# Mutating a nanobody against bis(5'-nucleosyl)-tetraphosphatase

The starting design was a nanobody (VHH) that sat across a helix and the neighboring glutamate-rich loops of its target, bis(5'-nucleosyl)-tetraphosphatase [asymmetrical].

Target sequence: MPEIREKSCGIVLVNRGENDDSEVKFLLLHYPQGHFDFAKGHIEAGETELETAARELQEETGISEIEFYEGFREKISYQFRYEGKMIYKDVYFFIAETHETNVVLSHEHQGSGWFAYEEARKKITFDQSRKVLEKAHEYLVK

Starting design: EVQLVESGGGVVQPGGSLRLSCVASRISSSLEIMAWYRQTPGNQRDWLATILRSGKTYYADSVKGRFTVSRDNAKNTVYLQMNSLRPEDTALYYCRDPVTRYWGQGTLVTVSS

The two are predicted to dock like this:
């Protein structure tokens, strides 16, 4: 019996550096529970998915300057128990680029970092999020 | 497809004000996110402000308190109110749809004594 269903949106955020030779870097957050993942958060009433993704990124990292990549929208789904309830969660990820690399974390997170693809892939904790990174990387190198 | 047309640029004295407009094509989209940028010759475009369809706004530190972004969703129009203008605000001003990555053509603002 589902008790709670949640929809979240997040961003595979990249930084390409100043010149064409710069290696693409991916932003990962170190969550309070100890895992590494992308910035994401709950959709609010009346928001579109992209509005949610942009707002949550700003709230968690202070980053407001972003540009989305067209045609990337990847869903992950999982369930977990929290405070005696079963939570069923869908998260939709988009790719965006920023030139704003300084992160001002919300007090909830333990840290953050910009990682090249192979290091980001190793640091991501959950397989579903790693698969999203892999798909984002494939999209970006086309 | 979205086409963006900026207007309202011109020449003003330091301390003056201008209001820029950006009208989007009626062909498509809700314009979920819109942004303003500016560019001086030989430099990269600088992000200034972002506005969400909901009306929530964000500003670069360099313009916070002097510039205000707003929108009229019924007219597919975004505005940039620029107050307390300085010579260093002289630039081409662009609106940007960061979702579709379209740029407008730009409108020139010159602040000179």
């Amino acid at each position: 019996m589902p008790e709670i269903r949640e929809k979240s949106c997040g961003i595979v955020l990249v930084n390409r550096g100043e010149n064409d030779d710069s290696e693409v870097k991916f932003l990962l957050l170190h969550y309070p529970q100890g895992h590494f993942d992308f910035a994401k958060g709950h959709i609010e009433a009346g928001e579109t998915e992209l509005e949610t993704a942009a707002r949550e990124l700003q709230e968690e990292t202070g980053i407001s300057e972003i540009e989305f990549y067209e045609g990337f929208r990847e869903k992950i789904s999982y369930q977990f128990r929290y405070e005696g309830k079963m939570i069923y969660k869908d998260v939709y990820f988009f790719i965006a680029e920023t030139h704003e690399t300084n992160v001002v974390l919300s007090h909830e997170h333990q840290g953050s970092g910009w990682f090249a693809y192979e290091e980001a892939r190793k640091k991501i904790t959950f397989d579903q999020s790693r698969k999203v990174l892999e798909k984002a990387h494939e999209y970006l190198v086309k | 497809e979205v086409q963006l047309v900026e207007s309202g640029g011109g020449v003003v004295q330091p301390g003056g004000s201008l209001r820029l407009s950006c009208v989007a094509s009626r062909i498509s989209s809700s314009l979920e996110i819109m942004a303003w940028y500016r560019q001086t010759p030989g430099n990269q475009r600088d992000w200034l402000a972002t506005i969400l369809r909901s009306g929530k706004t964000y500003y670069a530190d360099s313009v916070k308190g002097r510039f205000t972004v707003s929108r009229d969703n019924a007219k597919n129009t975004v505005y940039l109110q620029m107050n307390s203008l300085r010579p260093e605000d002289t630039a081409l001003y662009y609106c940007r749809d960061p979702v579709t990555r379209y740029w407008g053509q730009g409108t020139l603002v010159t602040v000179s004594s």

All structures and effects on binding described here were predicted by a model, and none was measured at the bench. Numbering is sequential along each chain and follows no antibody scheme.

In the binder's CDR1, Glu32 and Ile33 covered target Thr48, Leu50 and Phe68. CDR2 ran along the target helix from Glu51 to Gln58, while framework Tyr37 and Trp47 met the target loop around Glu65. CDR3 paired its backbone with target Phe68 and brought two arginines to target Glu67. Each mutant was made from the incumbent, the best design so far, and compared with it.

## L52H/K56Q

The CDR2 mutant L52H/K56Q scored far below the starting design. Leu52 had grazed target Glu51 and Ala54, and Lys56 had lain against the like-charged target Arg55. The mutant could not be placed reliably, so any benefit of removing that charge stayed hidden.

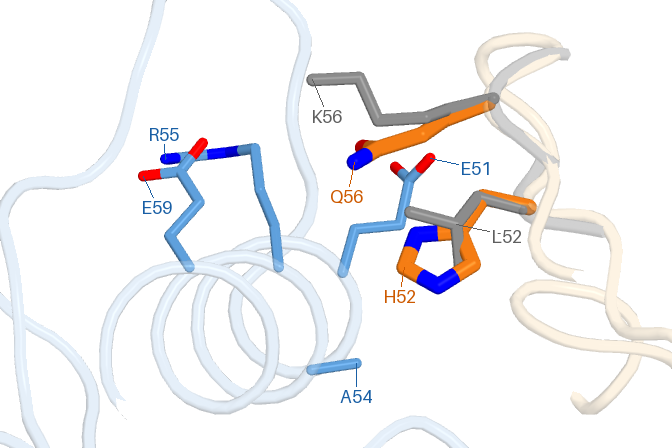
L52H/K56Q overlaid on the earlier pose near target Glu51, Ala54 and Arg55, with old side chains gray, new ones orange and target residues blue. Each close-up shows one of several predicted models, with close polar atoms joined by dashes; some don't hold up in repeat predictions, and the text doesn't count them.

## E32L/Y58N

E32L/Y58N was computed to be strongly unfavorable. Glu32 had hydrogen-bonded to target Thr48, and Tyr58 in CDR2 had rested on target Gln58 and Ser64. Leucine lacks the polar group and asparagine the ring, so either loss may have mattered.

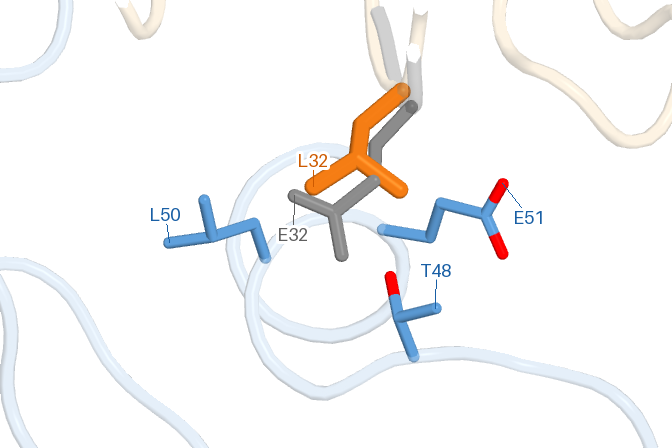
E32L beside target Thr48, Leu50 and Glu51.

## L52K

On its own, L52K scored far below the incumbent. Lysine might have paired with target Glu51, but target Arg55 was also near and may have repelled it. No dependable pose emerged to settle the question.

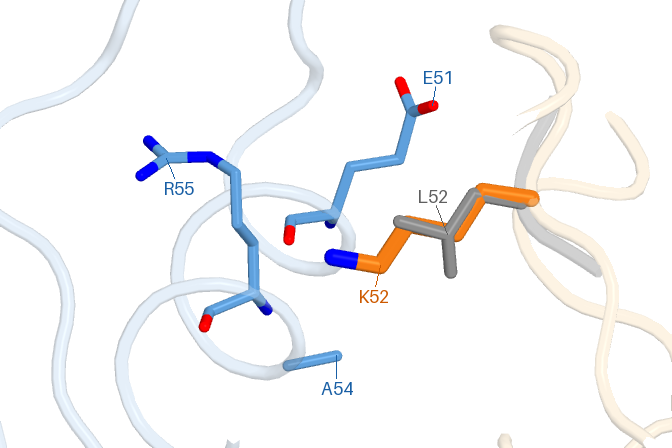
L52K on the earlier pose, near target Glu51, Ala54 and Arg55.

## V99M

In CDR3, V99M was computed to be highly unfavorable. Val99 had nestled against target Leu50. Methionine is also hydrophobic, which suggested that the contact depended on valine's compact shape.

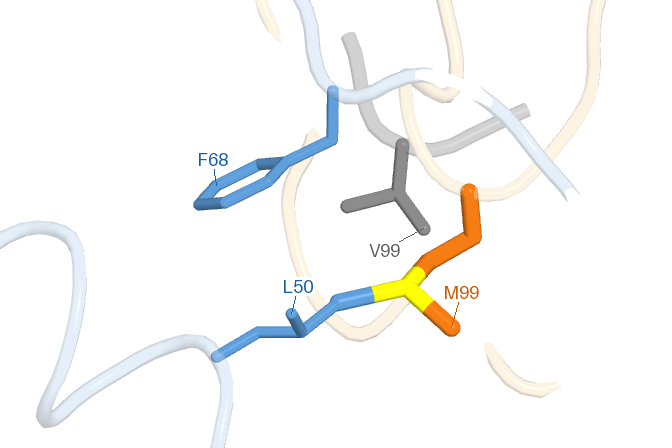
V99M with target Leu50 and Phe68.

## E32R

The charge reversal E32R scored far below the incumbent. Glu32 had fitted against target Thr48 and Leu50, hydrogen-bonding to the former. Arginine gave no trustworthy pose, so local fit probably mattered more than the site's overall acidity.

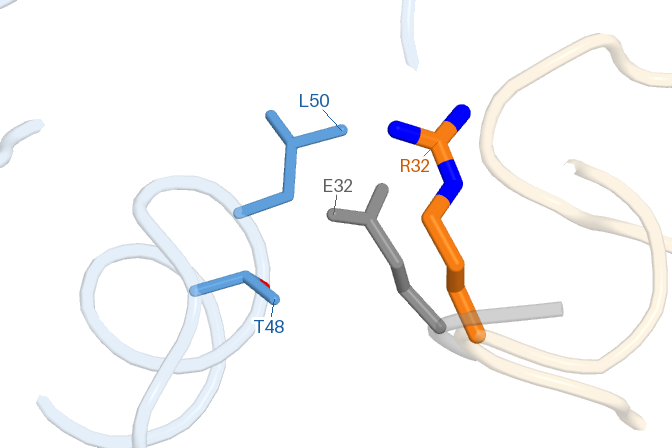
E32R on the earlier pose, beside target Thr48 and Leu50.

## L52I

L52I was computed to be very unfavorable. Isoleucine branches closer to the backbone and may have disturbed CDR2, but leucine's faint contacts with target Glu51 and Ala54 did not explain so large a drop.

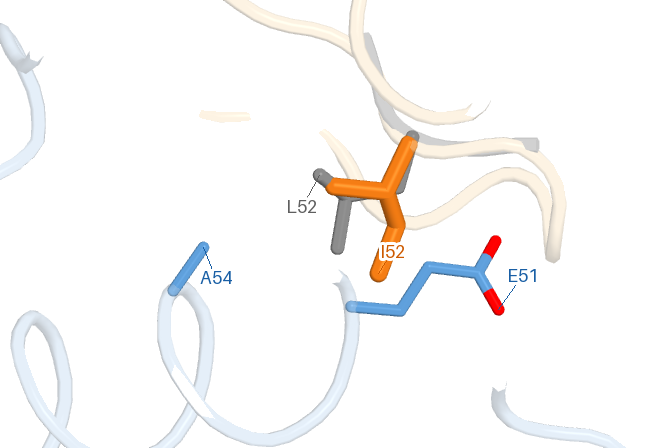
L52I next to target Glu51 and Ala54.

## L52Q/S54K

Together, L52Q/S54K scored far below the incumbent. Binder Ser54 had made a backbone hydrogen bond to target Glu51, which lysine could in principle have kept. With the mutant's placement uncertain, neither mutation could be singled out.

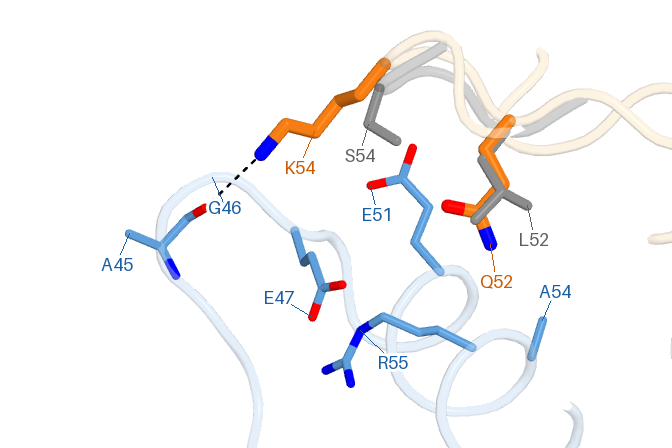
L52Q/S54K near target Glu47, Glu51 and Arg55.

## P98K/V99I

The CDR3 pair P98K/V99I was computed to be strongly unfavorable. Pro98 had lain against target Glu67 and shared a backbone hydrogen bond with target Phe68, while Val99 touched target Leu50. Two larger side chains may have crowded this close approach.

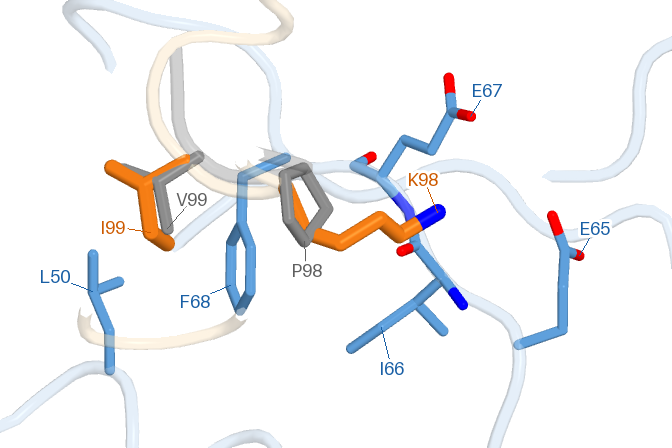
P98K/V99I on the earlier pose, with target Leu50, Glu67 and Phe68.

## S54R/Y58R

S54R/Y58R scored far below the incumbent. It removed the Tyr58 ring from target Gln58 and Ser64 and added positive charge to an already basic CDR2. Repulsion from target Arg55 was plausible, though no reliable structure showed it.

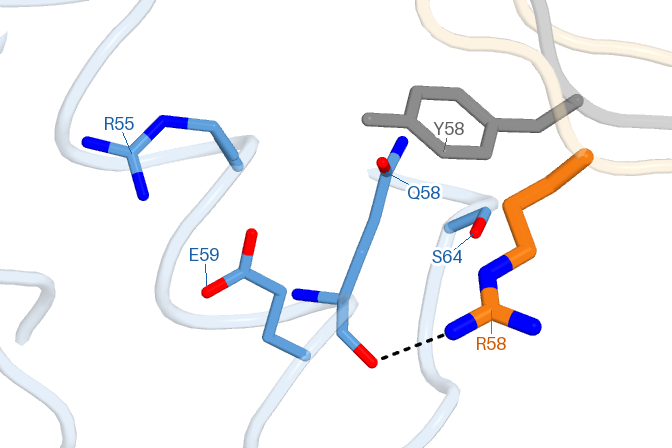
Y58R among target Arg55, Gln58, Glu59 and Ser64.

## Y58D/R101L

The mutant Y58D/R101L was computed to be highly unfavorable. Arg101 in CDR3 had formed salt bridges with target Glu67 and Glu97, which leucine cannot make. Aspartate also replaced the Tyr58 ring with a negative charge near an acidic surface, so both mutations may have contributed.

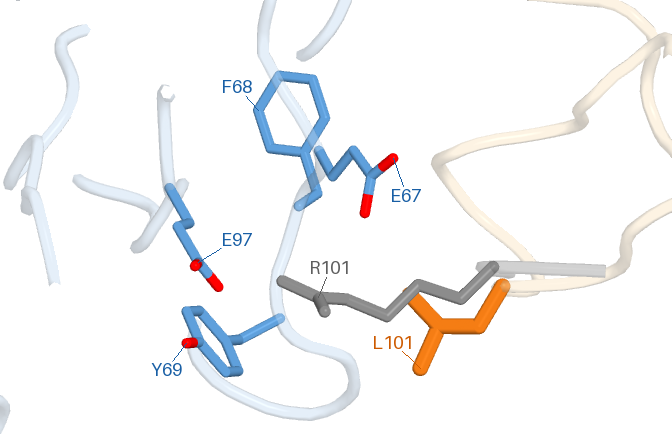
R101L on the earlier pose, near target Glu67, Tyr69 and Glu97.

## R53L/R101Y

With R53L/R101Y, the design scored far below the incumbent. Arg53 in CDR2 had paired with target Glu51, and Arg101 with target Glu67 and Glu97. Losing charge pairing in both loops was a likely cause.

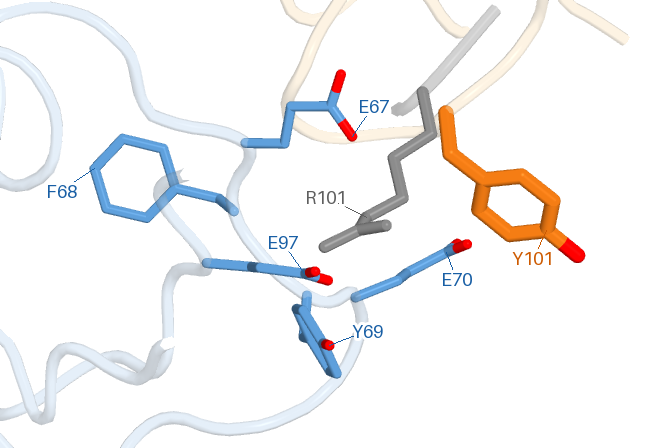
R101Y beside target Glu67, Tyr69 and Glu97.

## T50Y

T50Y was computed to be very unfavorable. Thr50 in CDR2 had only brushed target Ser64. Tyrosine yielded no credible pose, perhaps because there was too little room for a ring.

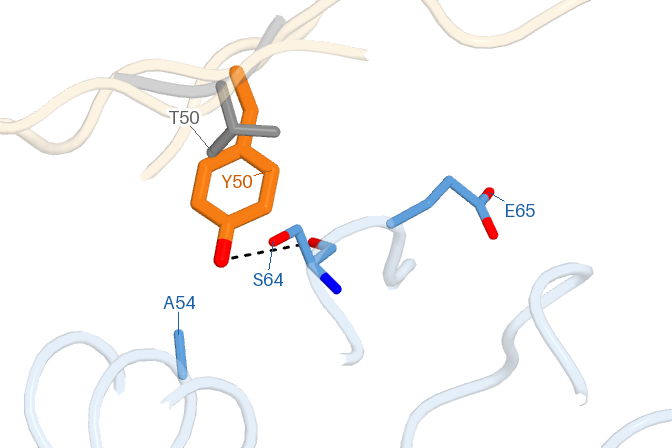
T50Y with target Ala54, Ser64 and Glu65.

## R96E/P98Y

R96E/P98Y scored far below the incumbent. Arg96 in CDR3 had formed a salt bridge with target Glu67, which glutamate would be expected to repel. Tyrosine may also have been too bulky where Pro98 had met the target backbone.

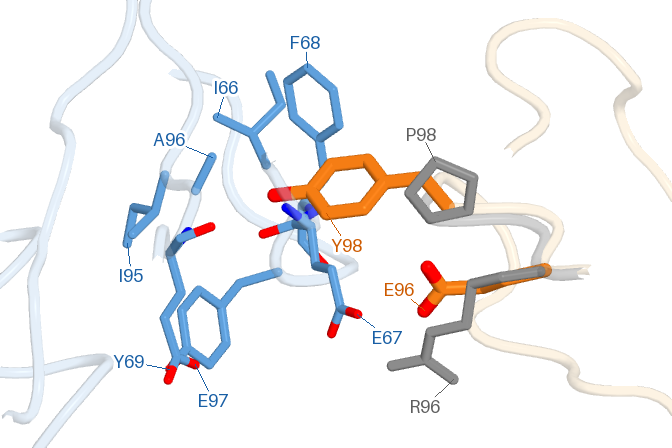
R96E/P98Y on the earlier pose, near target Glu67, Phe68 and Glu97.

## T50R/L52I

The combination T50R/L52I was computed to be strongly unfavorable. Both original residues had made only glancing contact with the target. Because L52I alone had already scored far below the incumbent, arginine's own effect remained unknown.

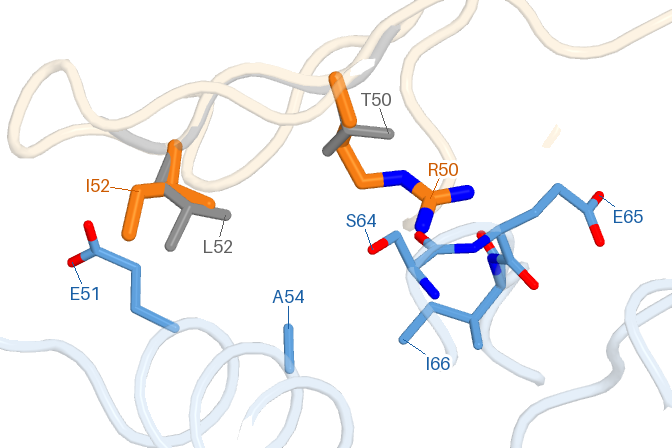
T50R/L52I on the earlier pose, with target Glu51, Ala54, Ser64 and Glu65.

## R53L/P98W

R53L/P98W scored far below the incumbent, which was still the starting design. Leucine could not keep the Arg53 salt bridge to target Glu51, and tryptophan may have obstructed the backbone pairing with target Phe68. The pose was too uncertain to check this.

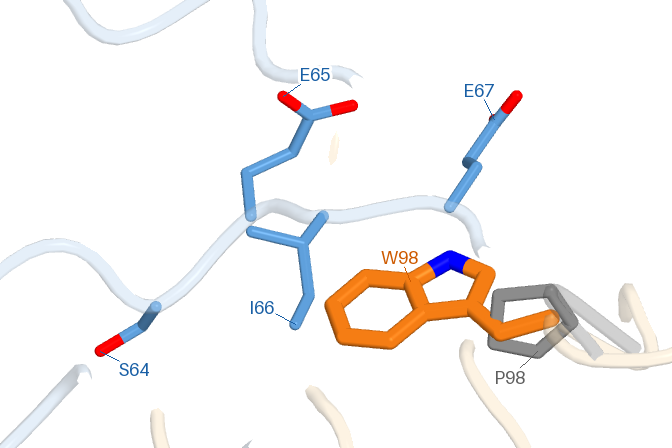
P98W along target Ser64, Glu65, Ile66 and Glu67.

## K56R/P98V

K56R/P98V scored far above the starting design and became the incumbent. Arg56 lay against target Arg55 as lysine had, and Val98 kept proline's contact with target Glu67 and backbone bond to target Phe68. Binder Ser54 gained a hydrogen bond to target Glu51, while Tyr37 lost its bond to target Glu67, and Arg101 its bond to that residue's backbone.

These shifts did not explain the size of the gain. Valine may have relaxed the backbone while staying compact, or the two arginines may have stacked despite their like charge. Neither mutation was tested alone.

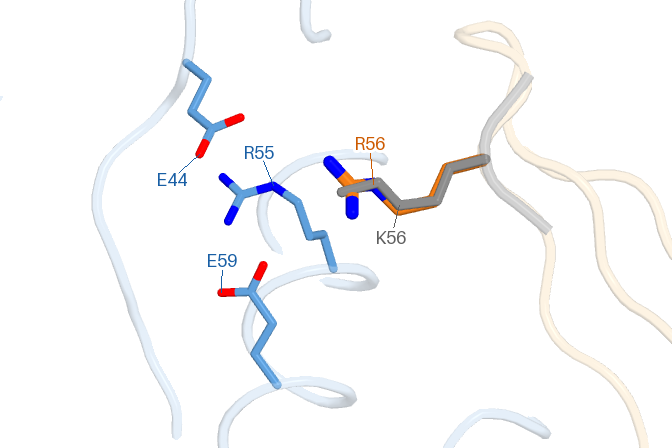
K56R near target Glu44, Arg55 and Glu59.

## R53T

R53T scored below the new incumbent and was dropped. Threonine kept the backbone hydrogen bond to target Glu51, and Arg53 no longer showed a salt bridge in this background, so the contacts left the drop unexplained. Longer-range attraction to the acidic surface may have been lost.

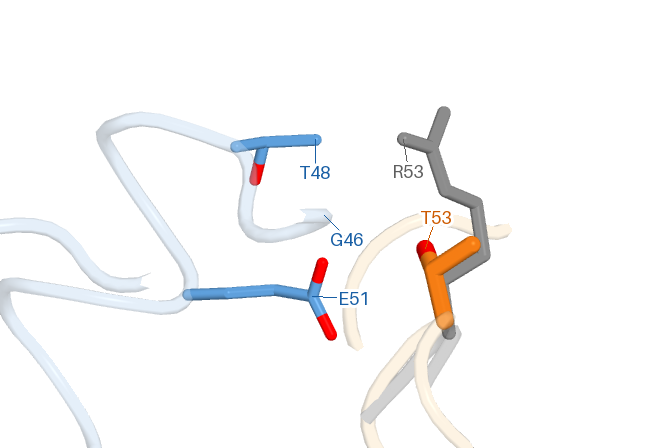
R53T beside target Gly46, Thr48 and Glu51.

## L52F

L52F was computed to be favorable and was carried forward. In the incumbent, Leu52 had rested on target Glu51 alone, whereas Phe52 spread across target Glu51, Ala54 and Arg55. Binder Ile33 gained contact with target Glu51, and Ser54 gave up its recently acquired hydrogen bond. A broad, nonpolar ring seemed to suit this helix face, although the other substitutions here had been made without K56R/P98V.

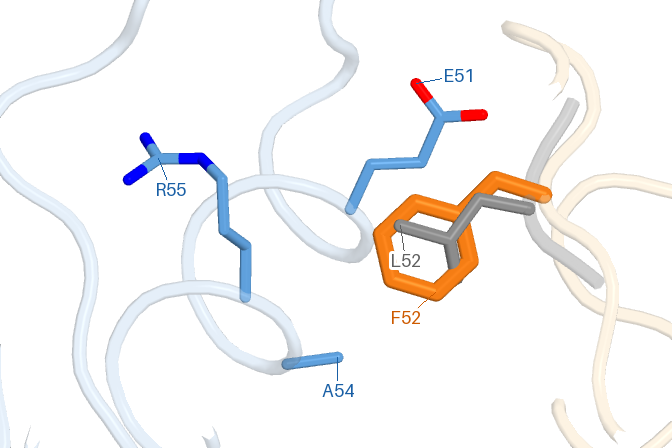
L52F with target Glu51, Ala54 and Arg55.

## The final design

The best design was K56R/P98V with L52F added. It scored far above the start, and its interface was predicted with confidence.

Final sequence: EVQLVESGGGVVQPGGSLRLSCVASRISSSLEIMAWYRQTPGNQRDWLATIFRSGRTYYADSVKGRFTVSRDNAKNTVYLQMNSLRPEDTALYYCRDVVTRYWGQGTLVTVSS

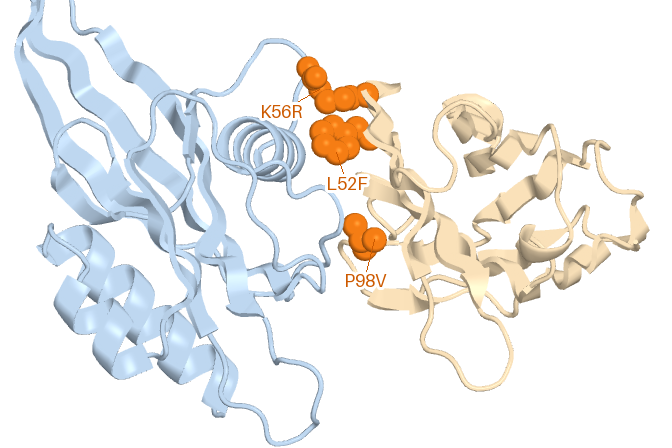
The whole final complex, with the target pale blue, the binder pale orange and side chains that differ from the start as orange spheres.

## What this target wants from a binder

The predictions favored positive charge in CDR3, with Arg96 facing target Glu67 and Arg101 bridging target Glu67 and Glu97. Between them, they favored compact side chains: Val98 at the backbone pairing with target Phe68, and Val99 on target Leu50.

Along the target helix, the preferred binder carried aromatic Phe52 and Tyr58, arginines at 53 and 56, and backbone hydrogen bonds from Arg53 and Ser54 to target Glu51. Glu32 supplied a hydrogen bond to target Thr48. Binder Ile33, Tyr37 and Trp47 completed the interface but were never varied.

Single mutations argued against arginine at binder position 32, tyrosine at 50, lysine or isoleucine at 52, threonine at 53 and methionine at 99. The case against large residues at 98, or against replacing Tyr58, Arg96 or Arg101, rested only on double mutants. Overall, the predictions favored keeping the CDR3 salt bridges and refining shape over simply adding positive charge.